Biochemist: What is the target, and where does the binder sit?

Structural biologist: It is a DUF6514 family protein from Negativibacillus, possibly just one domain. A 65-residue minibinder covers a site made of strands, loops and helices. All structures and binding effects here are computed, not measured, and may be mistaken.

Biochemist: The target sequence is MRNNFVRCKDQQEPEEIEYRIEDSVTELMTEGISIKTYGIAAYRKGHKLEQRKDVTTEKACLEHLVELCNREKLSLCHLDDVIEDFLGTIYGESFGLRE

The starting binder is SSMKMVMEALQIVKERGITSKRDILDAAHAVVEKYLGGKVSEKVIPQLAIQTALDVIERLEAENQ

In silico complex, binder last:
């Protein structure tokens, strides 16, 4: 257990990162405004490693992304790039404006 | 999308005679920023602005039928 030079470079580095969708709600009670948003969290062995809150309001679209991230075994170091590509797609498809 | 923000953006669009989709989006963005700026993430503000603008456009198109 304490032979620490092996742990980080094991040839059997497992793809143990699981991505999950997470909700948030923001309420402005005096204005009667309530906004539900969705983010992504990365887990390893049941422990949350990182999260990106408030990625989108489009739950179904983000569910597709999360499924893809899990299926393709996305490395955590690429998560922000994948989110940026996702946001670009959402903007282009949702409004149809390119100005 | 919030009805309050949609109706406020719609009022701005009508008062100013705005007709382009880009200018409608700008109006919607200003309204969303007014209520939610600093309260939700910057990633979400443009998405809410788009949703608000689409609802404004839908209402304007319904009035022209």

The first step puts isoleucine in place of Val40, a binder loop residue touching target Thr26, and tyrosine in place of Lys43, which meets target Leu87 and Tyr91 from helix 3. What's the binding verdict?

Structural biologist: Favorable: stronger predicted binding, so this becomes the incumbent. Ile40 additionally reaches target Ile35 and Thr37, while Tyr43 adds Val55 and keeps the backbone hydrogen bond to Tyr91. Fuller nonpolar packing probably helps, though neither swap can be credited alone.

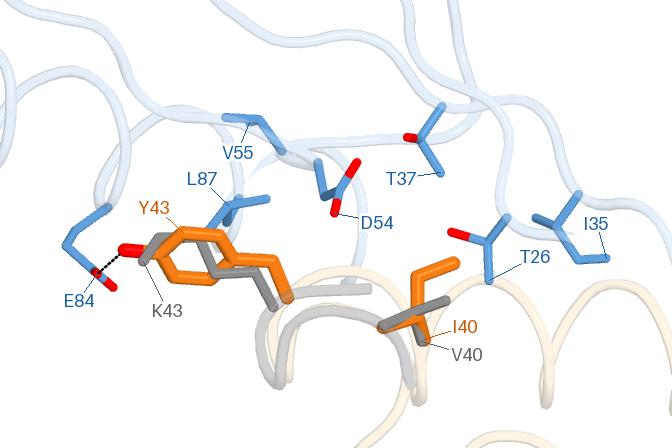
Isoleucine in place of Val40 and tyrosine in place of Lys43 near target Ile35, Val55 and Leu87, with old side chains gray, new ones orange and target residues blue. In every panel, a dashed line is a polar contact in that particular model; the discussion ignores those that don't recur across predictions.

Biochemist: In helix 2, Leu36 rests on target Leu28 and Ile35. How would threonine in its place change engagement?

Structural biologist: It greatly weakens predicted engagement. Thr36 retains only target Leu28, and binder helix 1 loses contacts too. Threonine seems too short and polar for this greasy patch.

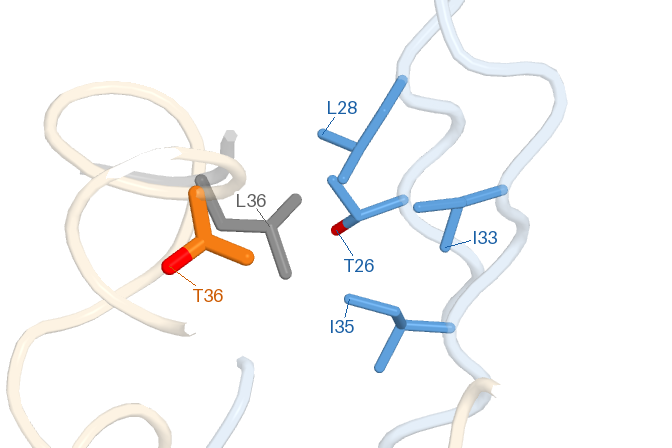
Threonine in place of Leu36, with target Leu28 and Ile35.

Biochemist: Ile40 covers target Thr26, Ile35 and Thr37. Will the target be bound less tightly with asparagine in its place?

Structural biologist: Yes, far less tightly, the prediction says, and no reliable pose emerges. An amide probably suits these strand surfaces poorly.

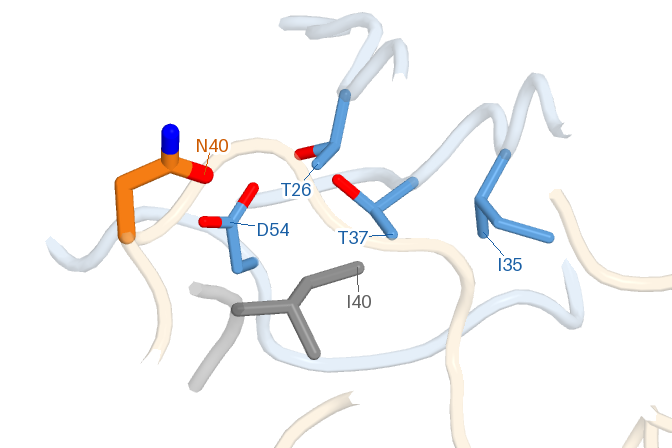
Asparagine in place of Ile40, overlaid on the earlier pose, with target Thr26, Ile35 and Thr37.

Biochemist: Pro46, in helix 3, leans on target Tyr91. What's the verdict on tyrosine in its place?

Structural biologist: Unfavorable: weaker predicted binding. Tyr46 leaves target Tyr91 and only grazes Leu97. The compact proline ring apparently fits better.

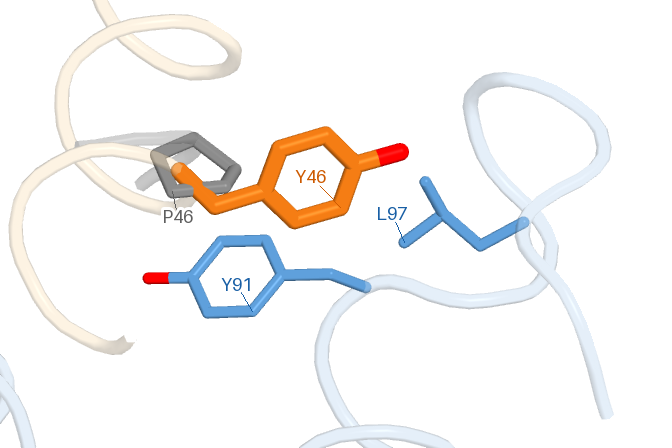
Tyrosine in place of Pro46, with target Tyr91 and Leu97.

Biochemist: Ala53 touches target Phe95. How would arginine in its place change engagement?

Structural biologist: Predicted engagement is essentially unchanged, and the incumbent stays. Arg53 finds no lasting partner. Binder Leu25 and Leu54 lose target Phe95 while binder Gln47 gains it, so the shifts may offset each other.

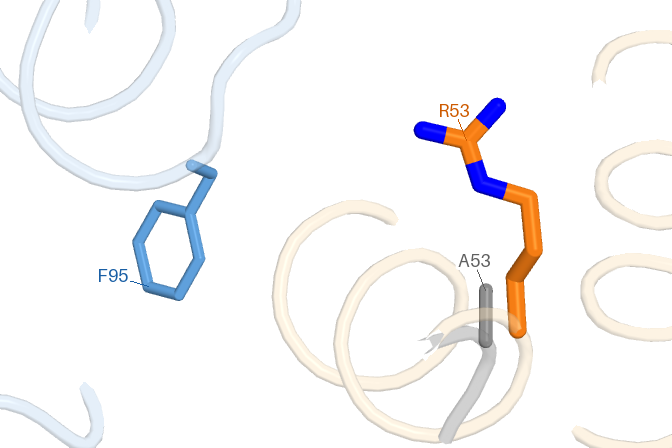
Arginine in place of Ala53, with target Phe95.

Biochemist: Is the target held less tightly with phenylalanine in place of Leu36, the residue on target Leu28 and Ile35?

Structural biologist: Yes, less tightly in the model. Phe36 adds target Thr26 and Ile33, but binder Ile40 loses target Ile35 and binder Lys4 loses its salt bridge to target Glu31. The ring may displace its neighbors, making leucine the better size.

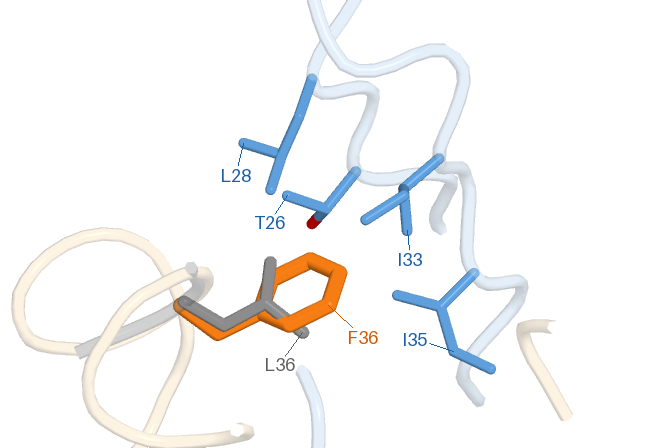
Phenylalanine in place of Leu36, with target Thr26, Leu28, Ile33 and Ile35.

Biochemist: Gln47 hydrogen-bonds to target Thr56 and the backbone of Val55 and Thr57, and touches Tyr91. What's the verdict on leucine in its place?

Structural biologist: Unfavorable: much weaker predicted binding, with no convincing placement. Leucine's side chain cannot hydrogen-bond, which likely leaves that target loop unsatisfied.

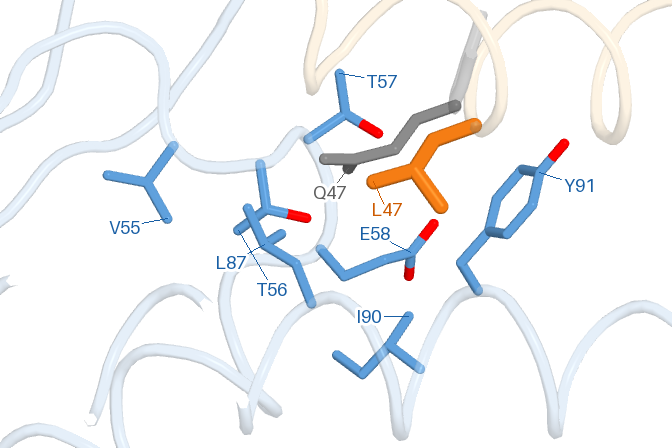
Leucine in place of Gln47, with target Val55, Thr56 and Thr57.

Biochemist: Tyr35, in helix 2, lies against target Glu31 and Ile33. How would histidine in its place affect engagement?

Structural biologist: It sharply weakens modelled engagement, and the pose becomes uncertain. A smaller, more polar ring may cover target Ile33 inadequately.

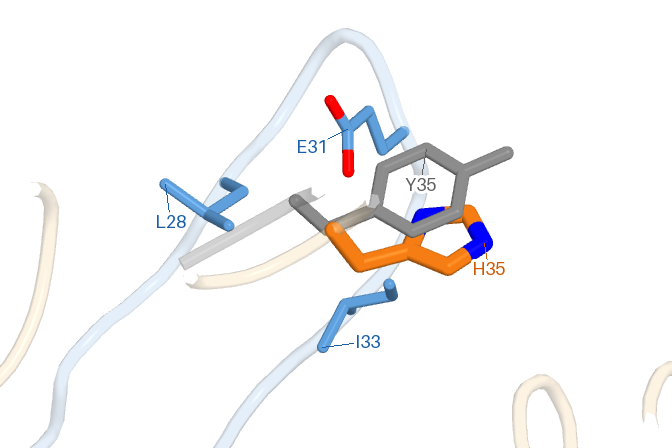
Histidine in place of Tyr35, with target Leu28, Glu31 and Ile33.

Biochemist: Would alanine in place of Tyr35, facing those same target residues, loosen the hold?

Structural biologist: Yes, a far looser hold is predicted, again without a dependable pose. A methyl group presumably cannot replace the ring's surface.

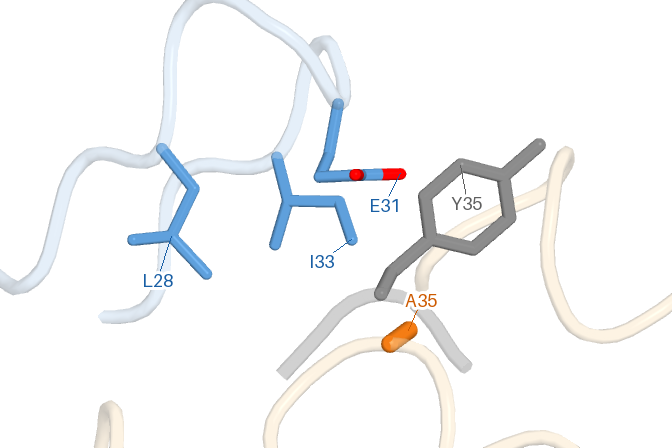
Alanine in place of Tyr35, with target Leu28, Glu31 and Ile33.

Biochemist: Arg22, in helix 2, has no stable target contact in the incumbent. What's the verdict on lysine in its place?

Structural biologist: Indifferent: no real predicted change, so we keep arginine. Lys22 also lacks a steady partner, and preserving the charge there probably disturbs little.

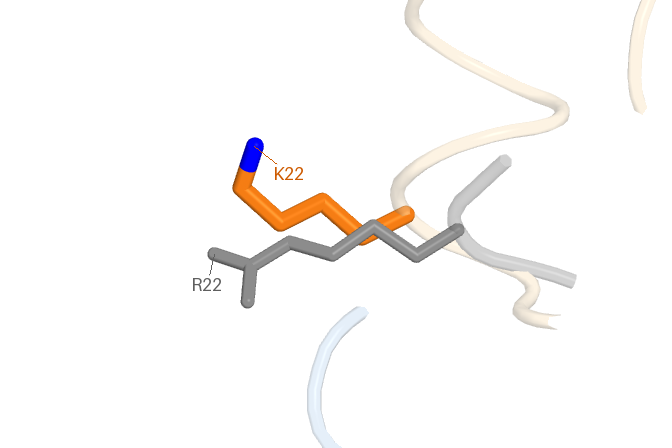
Lysine in place of Arg22, with no target residue near enough to draw.

Biochemist: How would methionine in place of Tyr35, beside target Glu31 and Ile33, change engagement?

Structural biologist: It weakens predicted engagement greatly. Met35 merely brushes target Leu28 and Ile33, and binder Met5 loses target Ile33. Greasiness alone seems insufficient without the broad ring.

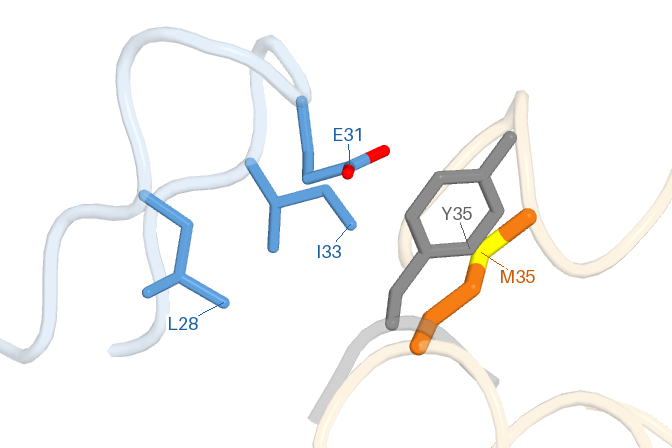
Methionine in place of Tyr35, with target Leu28, Glu31 and Ile33.

Biochemist: Leu54, in helix 3, contacts target Phe95. Will the target be bound less tightly with glutamate in its place?

Structural biologist: No, more tightly by prediction, and this is the new incumbent. Glu54 still touches target Phe95, while binder Ser41 gains hydrogen bonds with target Lys53 and Asp54. The local contacts don't explain the gain.

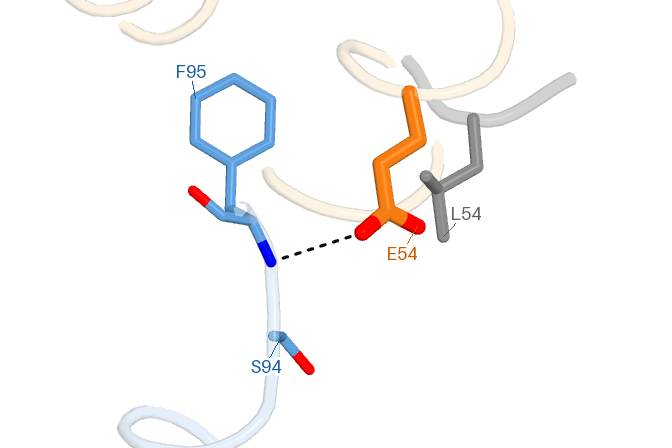
Glutamate in place of Leu54, with target Ser94 and Phe95.

Biochemist: What's the verdict on glutamate in place of Gln47, which bonds to the target's Val55 to Thr57 loop?

Structural biologist: Favorable: stronger predicted binding, and the swap is carried forward. Glu47 hydrogen-bonds to target Thr56 and Thr57, including the Thr57 backbone, and still touches Tyr91. Binder Val44 gains a backbone bond with target Asp54. The carboxylate likely accepts hydrogen bonds well enough to outweigh repulsion from nearby target Glu58.

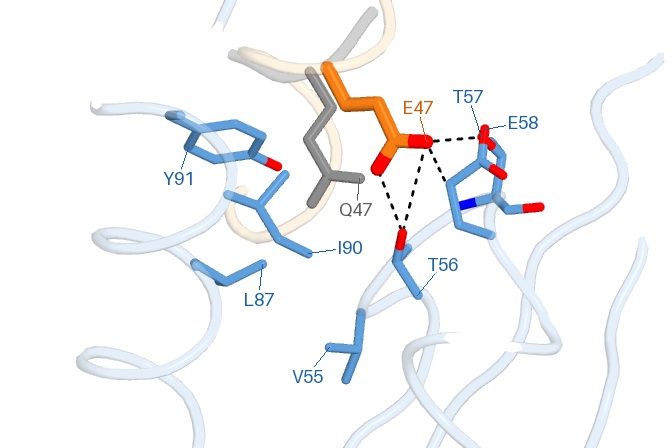
Glutamate in place of Gln47, with target Thr56, Thr57 and Glu58.

Biochemist: Tyr35 now spans target Leu28, Glu31 and Ile33. How would valine in its place change engagement?

Structural biologist: It weakens computed engagement. Val35 hardly reaches target Leu28 and Ile33, and binder Met5 and Ile40 lose contacts. Like the other replacements, it probably lacks tyrosine's coverage.

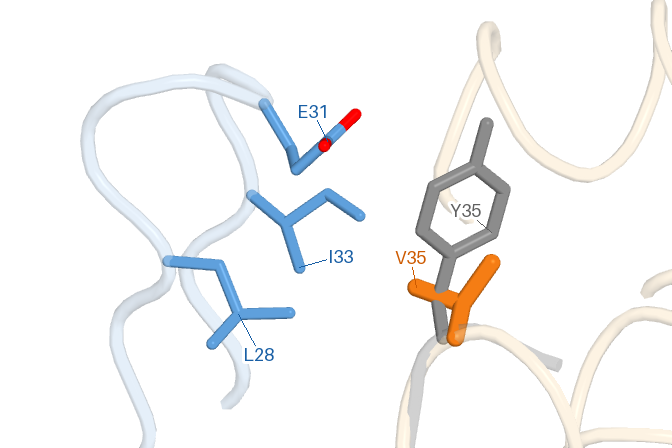
Valine in place of Tyr35, with target Leu28, Glu31 and Ile33.

Biochemist: Val44, in helix 3, nestles against target Thr37, Asp54, Val55 and Thr56. Does serine in its place loosen the hold?

Structural biologist: Yes, the expected hold is far looser. Ser44 keeps only target Asp54, bonding to its backbone, and binder Ile40 loses target Thr26 and Ile35. Valine's methyl groups likely fill a space that serine leaves open.

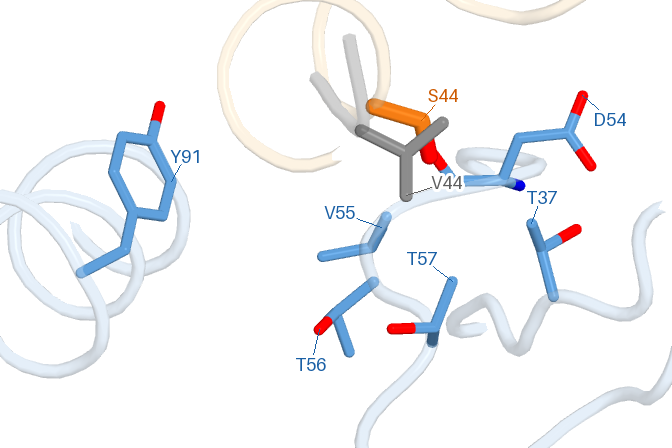
Serine in place of Val44, with target Thr37, Asp54, Val55 and Thr56.

Biochemist: This step puts arginine in place of Lys21, which touches target Phe95 from helix 2, and lysine in place of Glu47, which bonds to target Thr56 and Thr57. What's the verdict?

Structural biologist: Unfavorable: much weaker predicted binding. Arg21 adds a hydrogen bond to the target's Phe95 backbone. Lys47 forms a salt bridge with target Glu58 but abandons both threonines. Losing them plausibly costs more than the charge pair returns, though the swaps aren't separated.

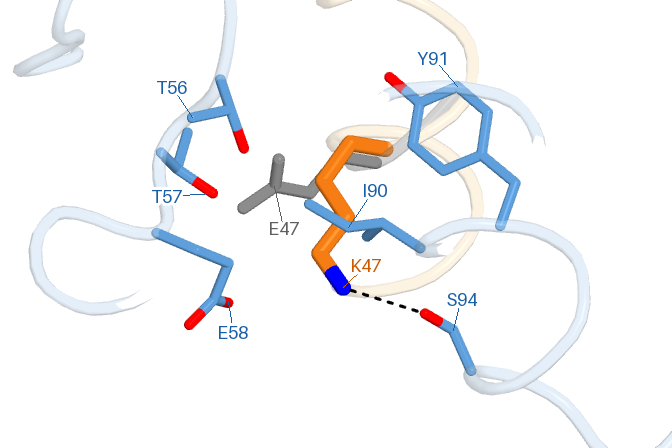
Lysine in place of Glu47, with target Thr56, Thr57 and Glu58.

Biochemist: Leu48 touches target Ile35, and Ala53 touches target Phe95. How would tryptophan in place of Leu48, with methionine in place of Ala53, change engagement?

Structural biologist: The pair greatly weakens predicted engagement, leaving no trustworthy pose. Tryptophan may crowd the strand. Position 53 tolerated arginine earlier, but the blame cannot be firmly assigned.

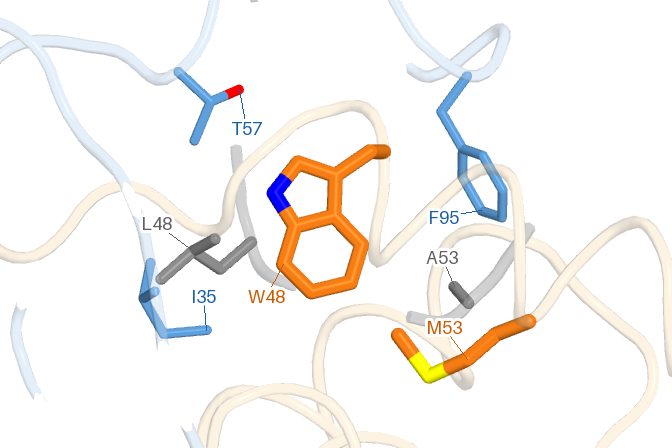
Tryptophan in place of Leu48 and methionine in place of Ala53, overlaid on the earlier pose, with target Ile35 and Phe95.

Biochemist: Which design comes out best?

Structural biologist: The incumbent carrying Ile40, Tyr43, Glu47 and Glu54. It is predicted to bind far better than the start, with a confidently modelled interface. Its sequence is SSMKMVMEALQIVKERGITSKRDILDAAHAVVEKYLGGKISEYVIPELAIQTAEDVIERLEAENQ

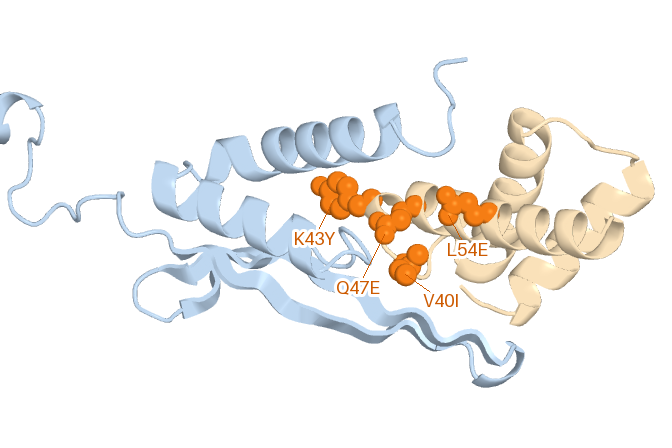
The final complex, with the target pale blue, the binder pale orange and side chains changed from the start as orange spheres.

Biochemist: What does this target want from a binder?

Structural biologist: The predictions favor well-fitted nonpolar side chains over the target's strands: Tyr35 on target Leu28 and Ile33, leucines at binder positions 36 and 48, Ile40 on target Thr26 and Ile35, and Val44 between target Thr37 and the Asp54 loop. They also favor a hydrogen-bond acceptor at binder position 47 for target Thr56 and Thr57, with glutamate the best tried.

Binder Tyr43, introduced together with Ile40, covers target Val55 and Leu87, and compact Pro46 suits target Tyr91. Around target Phe95 there is more latitude, with arginine tolerated at binder position 53 and glutamate preferred at 54.

The predictions argue against replacing binder Tyr35 with smaller or nonaromatic residues, putting small polar residues at 36, 40 or 44, adding bulky rings at 36 or 46, and giving up the hydrogen bonds at 47.